Mutating a nanobody against a limonene-1,2-epoxide hydrolase family protein

The target is a limonene-1,2-epoxide hydrolase family protein from Alphaproteobacteria.

Target sequence: MSGNAQDVVIGFCEAWDRSDIDAILGYLAPDVVYQNVPAPVMHGRDEAAQFLVPLLKKASKIEFKLLSIAVSASGDQVLTERLDRLHFATGVVDIPLMGIFVVRNGQISEWRDYADNGPVVAQFVEAKIDLSKLD

Starting nanobody, numbered sequentially rather than by an antibody scheme: EVQLVESGGGLVQPGGSLRLSCAASGFTFSNYIMSWVRQAPGKGLEWVSYISQNGDLTNYADSVKGRFTISRDNSKNTLYLQMNSLRAEDTASYYCARNHPGFYVVVVWGQGTLVTVSS

Predicted starting complex, target first:
């Protein structure tokens, strides 16, 4: 099962749930375009990894809880309703969000997440989570 | 060296107004989402507001909506917080903060400016 965009995205979410950094990065195309809207766009797997790897190391666990999934009529765009739950030593951050993925050649070529960013920022601030010093 | 320097705090009566400023240096200011965060005496941190890179998107904590307005002037590398209808519970140190470049989280903090709302 290699060409089904929905299966690629489900496998991606499962890789997050097991904290498998190599699998997570392997789902991303080398030229992936990744954005937590409206934060700046990250271009390429290497730039995405510079953000994602330190986050995965700082958190004790990150869950991509997949609530709903839909596929575009063209078959290459996957829309997800998720609850992303990030566990830190100082607290848990819950991010209800909608994400869109574009899948090409069995890999994610575009990834954009949309959330109500005020409550997200508030949780990080109030839990005193400092990402500036990620290892 | 990244620096954020807040100013404009002081003593104000309930119902009054203050305008806080934050001078930013050591980074390309217009590339970053910016926030205001406050800490009341003896209390934890409370996020107040953020503003997008070009200023077109803003968000506020429920406790300040309708009373506070965040703004920025990218030509002056300055973040602002207009505080109207101040209440005793707004008494806090107010910090200018820079968000992470890839996500909506606060990662760099200024030194703070004290706002006291008291009769």
């Amino acid at each position: 099962m290699s060409g089904n965009a929905q299966d690629v995205v489900i496998g991606f979410c499962e890789a997050w749930d097991r904290s498998d950094i190599d699998a997570i990065l392997g789902y991303l195309a080398p030229d992936v375009v990744y954005q937590n809207v409206p934060a700046p766009v990250m271009h390429g797997r290497d730039e995405a990894a510079q953000f994602l790897v330190p986050l995965l190391k700082k958190a004790s666990k990150i869950e991509f809880k997949l609530l709903s999934i839909a596929v575009s009529a063209s078959g290459d765009q996957v829309l997800t309703e998720r609850l992303d739950r990030l566990h830190f030593a100082t607290g848990v951050v819950d991010i209800p969000l909608m994400g869109i993925f574009v899948v090409r050649n069995g890999q994610i070529s575009e990834w954009r997440d949309y959330a109500d960013n005020g409550p997200v920022v508030a949780q990080f601030v109030e839990a005193k989570i400092d990402l500036s010093k990620l290892d | 060296e990244v620096q954020l320097v807040e100013s404009g705090g002081g003593l104000v009566q309930p119902g009054g107004s203050l305008r806080l400023s934050c001078a930013a240096s050591g980074f390309t200011f217009s590339n970053y989402i910016m926030s205001w965060v406050r800490q009341a005496p003896g209390k934890g941190l409370e996020w107040v507001s953020y503003i997008s890179q070009n200023g077109d998107l803003t968000n506020y904590a429920d406790s300040v909506k309708g009373r506070f307005t965040i703004s920025r002037d990218n030509s002056k590398n300055t973040l602002y917080l207009q505080m109207n209808s101040l209440r005793a519970e707004d008494t806090a140190s107010y910090y200018c903060a820079r968000n992470h470049p890839g996500f909506y989280v606060v990662v760099v903090w200024g030194q703070g400016t004290l706002v006291t709302v008291s009769s």

All structures and effects on binding described here are computed predictions, not measurements.

Trial 1. The CDR1 mutation I33F makes the modelled interaction much stronger. Ile33 touches only the target's Ala39, whereas phenylalanine spans Pro38, Ala39 and Pro40, probably because a broad ring stacks well against prolines. In CDR3, the nanobody's Val105 also gains a contact with target Ile129. I33F is carried forward.

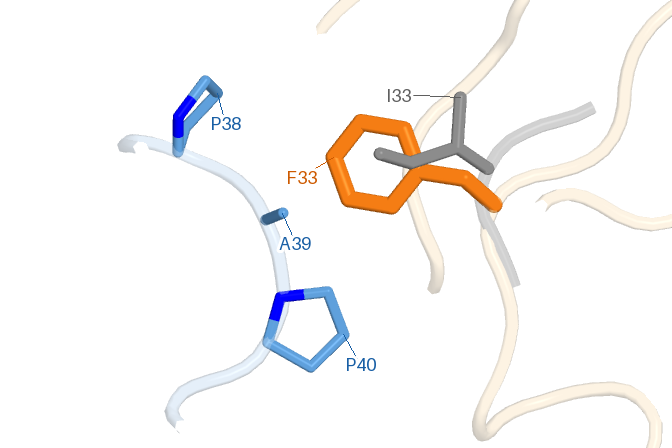
I33F beside target Pro38, Ala39 and Pro40, with the old side chain in gray, the new one in orange and target residues in blue. In every panel, a dashed line is a polar contact in that particular model; the text goes by what most predictions agree on, which may be fewer bonds.

Trial 2. With Y50A+H100W+F103L, the modelled interaction gets much weaker. Beforehand, Tyr50 in CDR2 rests on target Asn117 and Val121, while in CDR3 His100 meets target Phe51 and Phe103 meets target Pro38, Ala39 and Asn117. The mutant cannot be placed reliably on the target, and no single mutation can be blamed.

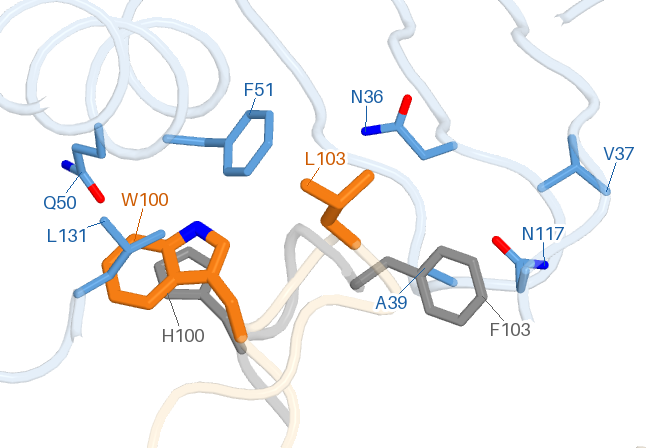
F103L and H100W, with target residues including Ala39, Phe51 and Asn117.

Trial 3. Y104W, in CDR3, leaves the modelled interaction about the same. Tryptophan lies against target Asn36, Ile95, Val120 and Phe124, as tyrosine does, and adds a hydrogen bond to target Asn117. Either ring seems to suit this largely nonpolar site, and the mutation is set aside.

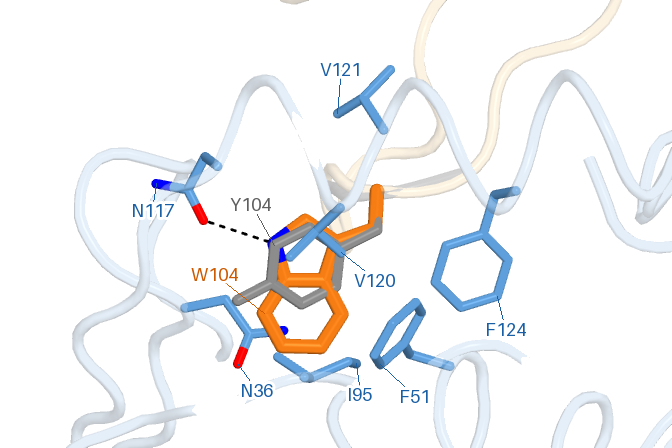
Y104W among target Asn36, Ile95, Asn117, Val120 and Phe124.

Trial 4. G102N, also in CDR3, weakens the modelled interaction. Asparagine keeps glycine's backbone hydrogen bond to target Asn36 and reaches target Met42. Its neighbors shift, however: Phe103 trades target Ala39 and Asn117 for Phe51 and Phe124, and Tyr104 trades target Asn36 for Val121. This rearrangement may outweigh the added contact, and glycine stays.

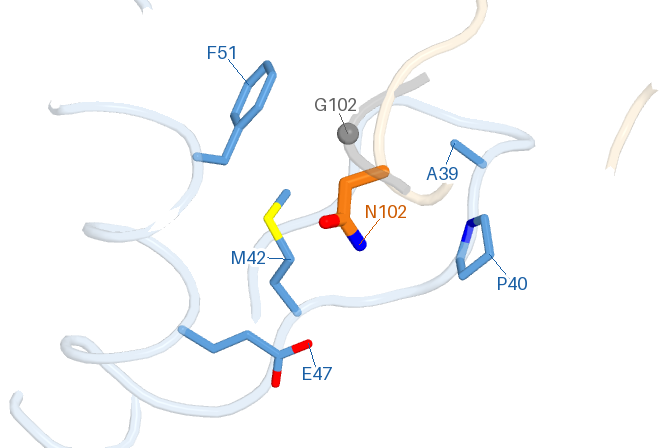
G102N near target Met42, Glu47 and Phe51.

Trial 5. Y104W+V106I+V107D gives a stronger modelled interaction. Trp104 again adds a hydrogen bond to target Asn117. Before and after mutation, CDR3 residue 106 only grazes the target near Val125 and Ile129, as does residue 107 near Asp130 and Ser132. Framework Trp109 gains a hydrogen bond to target Asp130. Since Y104W alone changes little, the gain presumably needs at least one of the other mutations. All three join I33F in the best design so far.

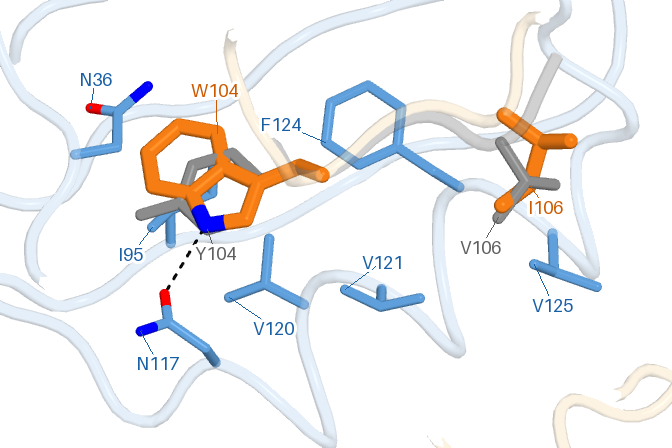
Y104W and V106I, with target residues including Asn117, Phe124 and Val125.

Trial 6. On this new background, G102N leaves the modelled interaction essentially unchanged. The backbone hydrogen bond to target Asn36 gives way to contact with target Phe51. The nanobody's His100 loses target Phe51 and Leu131, and its Trp109 loses target Asp130, but new packing by its Leu45 and Phe103 may compensate. The mutation is not kept, though it shows that an effect can depend on the surrounding sequence.

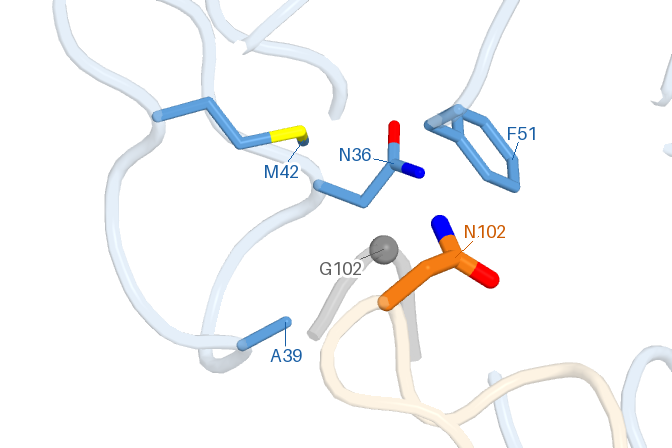
G102N with target Asn36, Ala39, Met42 and Phe51.

Trial 7. After F103L+W104A+V105T, the modelled interaction is weaker. Leu103 retains phenylalanine's contacts and adds target Val121. Ala104 keeps only target Phe124 of tryptophan's partners, and Thr105 holds target Phe124 and Leu131 but loses Ile129. Removing the large ring at 104 is a plausible cause, although this trial does not isolate it. All three are dropped.

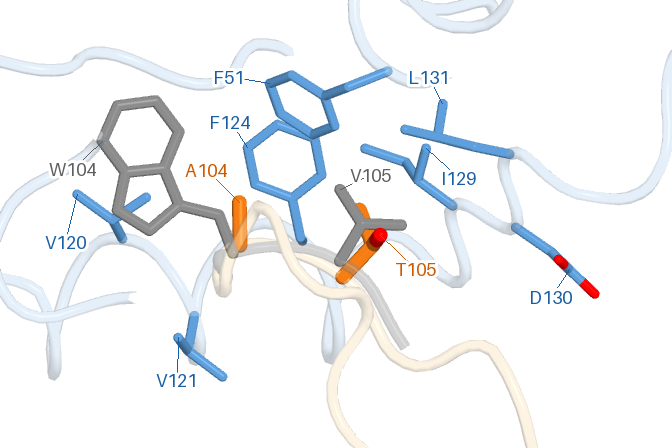
W104A and V105T near target Val120, Phe124, Ile129 and Leu131.

Trial 8. I106L makes little difference to the modelled interaction. Leucine settles against target Val125, which isoleucine only brushes, while the nanobody's His100 loses target Leu131 and its Trp109 loses the hydrogen bond to target Asp130. That bond therefore appears dispensable. Ile106 remains.

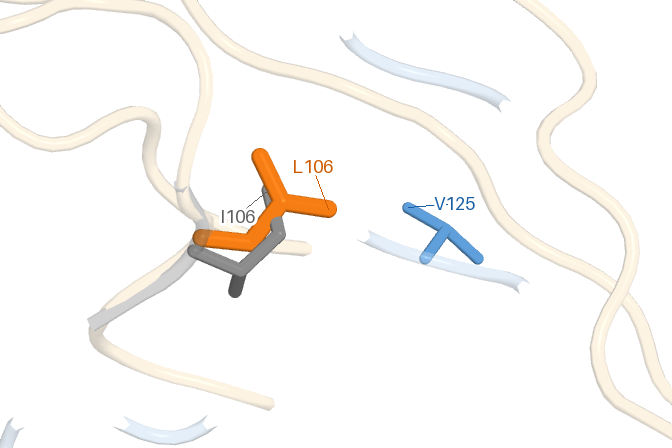
I106L next to target Val125.

Trial 9. With F103R, the modelled interaction weakens. Arginine preserves the packing against target Ala39 and Asn117, and hydrogen-bonds to Asn117 and the backbone of target Asn36 and Val37. Yet the nanobody's Gly102 loses its own bond to Asn36, and its His100 leaves target Phe51. The new bonds may not repay these losses and the cost of partly burying a charge, so arginine is not retained.

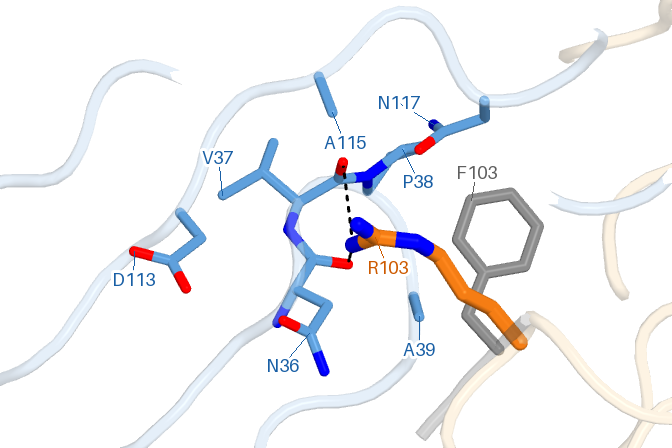
F103R among target Asn36, Val37, Ala39 and Asn117.

Trial 10. F103K makes the modelled interaction much weaker. Lysine leaves phenylalanine's place by target Ala39 and Asn117 to lie against Phe51 and Leu131. Meanwhile, the nanobody's Trp104 moves off target Ile95 and Phe124 toward Pro38 and Ala39. Pulling that ring from its nonpolar site probably contributes to the loss, and the mutation is discarded.

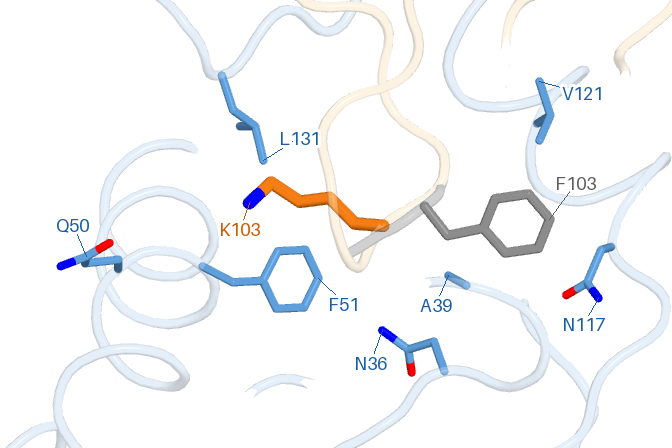
F103K with target Ala39, Phe51, Asn117 and Leu131.

Trial 11. Under the CDR3 combination N99Y+P101R+F103Y, the modelled interaction holds roughly steady. Asn99 and Pro101 hardly reach the target, whereas Tyr99 rests on target Val121, and Arg101 meets target Pro40 and forms a salt bridge with target Glu47. Residue 103 moves from target Ala39 and Asn117 to Asn36, Phe51 and Phe124. The contacts do not explain why these additions bring no gain, and the set is not adopted.

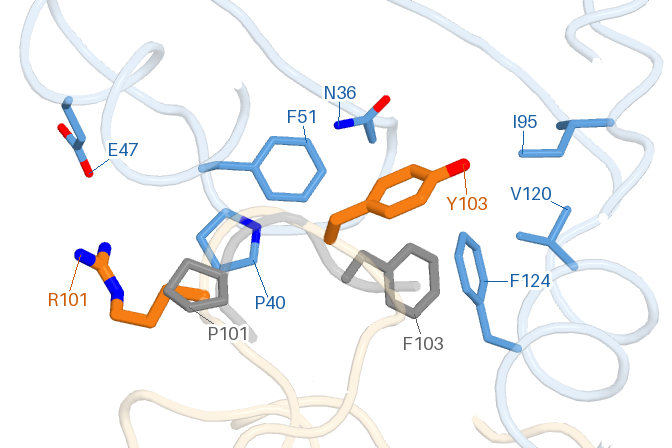
F103Y and P101R near target Pro40, Glu47, Phe51 and Phe124.

Trial 12. The reversion W104Y has no appreciable effect on the modelled interaction. Tyrosine loses target Ile95 but still touches Asn36, Val120 and Phe124, and here it also hydrogen-bonds to target Asn117. As in trial 3, the two aromatics look interchangeable. The best design so far keeps Trp104.

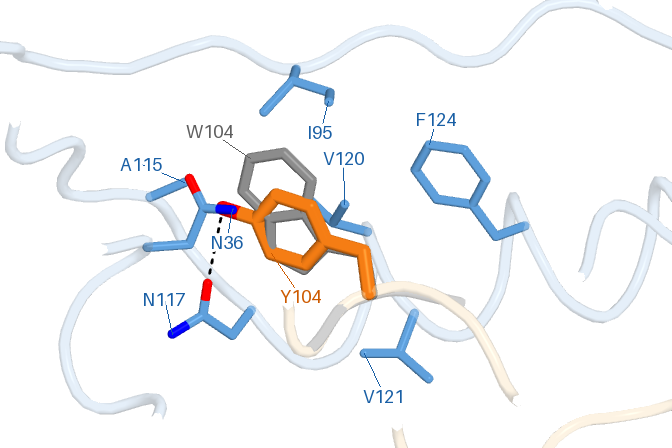
W104Y among target Asn36, Ile95, Asn117, Val120 and Phe124.

Trial 13. F33R+Y50R+I106N greatly weakens the modelled interaction. Arginines replace the rings that cover target Pro38 to Pro40 and target Asn117 and Val121, while asparagine replaces the peripheral Ile106. No dependable arrangement of the complex emerges. Charges probably suit these mostly nonpolar patches poorly, but the effects cannot be separated, and none of the mutations is kept.

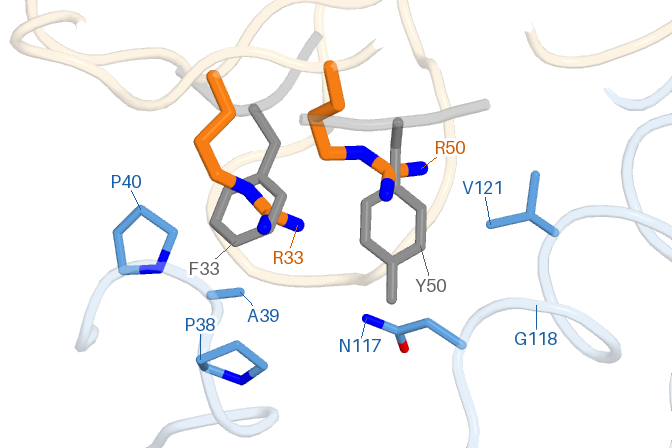
F33R and Y50R with target Pro38, Ala39, Pro40, Asn117 and Val121.

Trial 14. V105E yields a weaker modelled interaction. Valine sits against target Phe124, Ile129 and Leu131, and glutamate keeps Phe124 and Leu131 but loses Ile129. A carboxylate is likely to be unfavorable among these hydrophobic residues, especially with target Asp130 nearby. Valine stays.

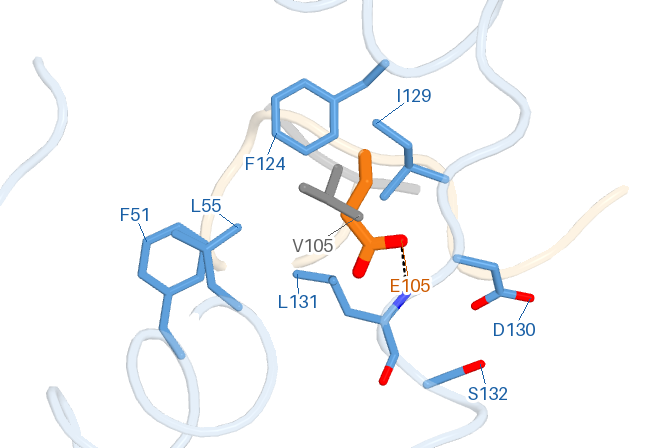
V105E beside target Phe124, Ile129, Asp130 and Leu131.

Trial 15. When D107P is introduced, the modelled interaction gets weaker. Both residues merely skim target Asp130 and Ser132, and the contact changes elsewhere resemble those tolerated in trial 8, so contacts do not explain the result. Proline may restrict the backbone at the end of CDR3. Aspartate is retained.

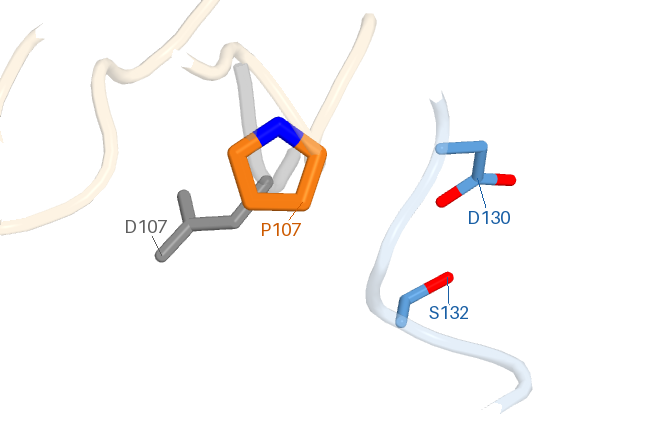
D107P near target Asp130 and Ser132.

Trial 16. Y50P leaves the modelled interaction far weaker. Tyr50 lies against target Asn117 and Val121, but the proline variant has no trustworthy position on the target. Proline removes the ring and may also distort the strand leading into the CDR2 loop, so either effect could be responsible. Tyrosine stays.

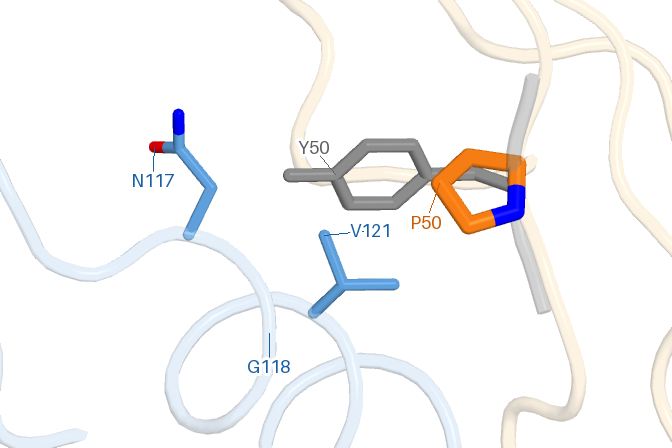
Y50P with target Asn117, Gly118 and Val121.

Trial 17. With N31M+Y50N+G102A, the modelled interaction becomes weaker. Residue 31 in CDR1 remains at the fringe, near target Pro40. Asn50 hydrogen-bonds to target Asn117 but lacks tyrosine's packing, and Ala102 keeps the backbone bond to target Asn36 while adding Met42 and Phe51. The nanobody's Phe33 also slips off target Ala39 and Pro40. Reduced aromatic packing may explain the outcome, though no mutation is isolated. The set is dropped.

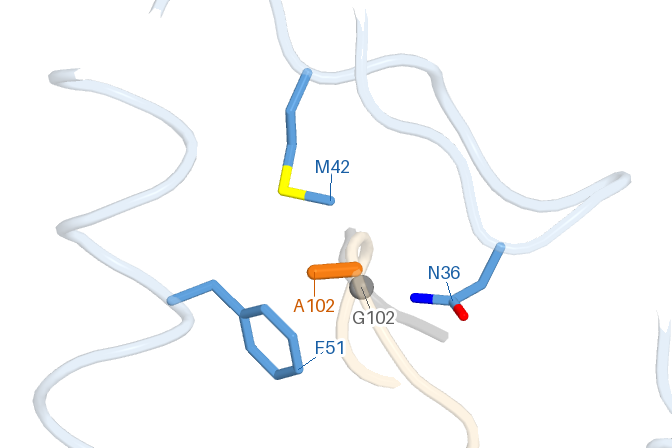
G102A beside target Asn36, Met42 and Phe51.

Trial 18. F103G makes the modelled interaction stronger. Phenylalanine rests on target Ala39 and Asn117, whereas glycine scarcely reaches target Ala39 and Phe51, so its own contacts do not account for the gain. A second consecutive glycine may let CDR3 turn with less strain while Trp104 stays seated. The mutation is kept.

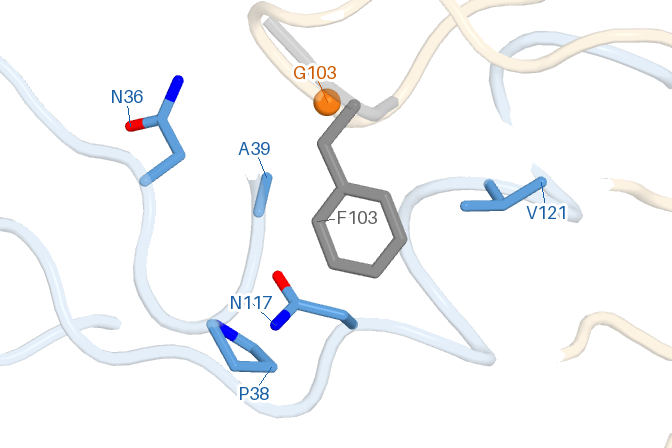
F103G among target Asn36, Pro38, Ala39, Asn117 and Val121.

The best design overall carries I33F+F103G+Y104W+V106I+V107D. Its modelled interaction is much stronger than that of the starting nanobody, and its interface is predicted with confidence.

Final sequence: EVQLVESGGGLVQPGGSLRLSCAASGFTFSNYFMSWVRQAPGKGLEWVSYISQNGDLTNYADSVKGRFTISRDNSKNTLYLQMNSLRAEDTASYYCARNHPGGWVIDVWGQGTLVTVSS

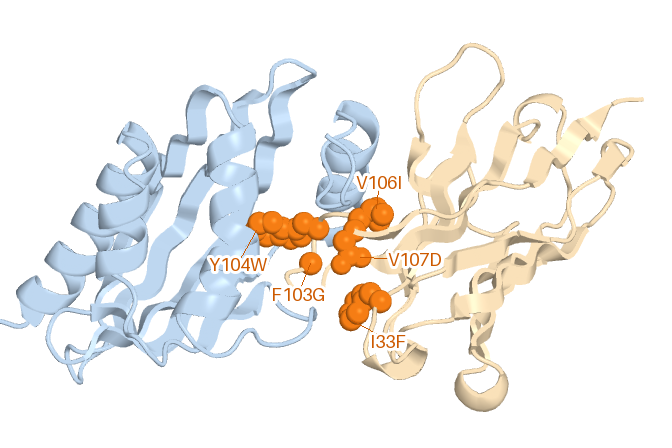
The whole final complex, with the target in pale blue, the nanobody in pale orange and side chains that differ from the start as orange spheres.

Against this target, the predictions favor aromatic and aliphatic side chains on its nonpolar patches. The clearest case is phenylalanine at nanobody position 33, covering target Pro38 to Pro40. They also favor tyrosine at 50 against target Asn117 and Val121, tryptophan or tyrosine at 104 against target Val120 and Phe124, and a nonpolar residue such as valine at 105 against target Phe124 and Leu131. Framework Val37, Leu45 and Trp47, which no trial varies, cover the target helix around Val125.

Within CDR3, glycine is the preferred residue of those tried at 103, and no variant improves on Gly102, whose backbone bonds to target Asn36. His100 lies against target Phe51 and Leu131. In the final model, the nanobody's Ile106 forms a backbone hydrogen bond with that leucine and its Asp107 rests against it, although their separate contributions are unknown.

The predictions disfavor positive charge at 103, negative charge at 105, proline at 50 or 107, and the tested combinations that remove the rings at 33, 50 or 104. Extra hydrogen bonds or a salt bridge do not reliably strengthen the modelled interaction, so each new contact is best weighed against what it displaces.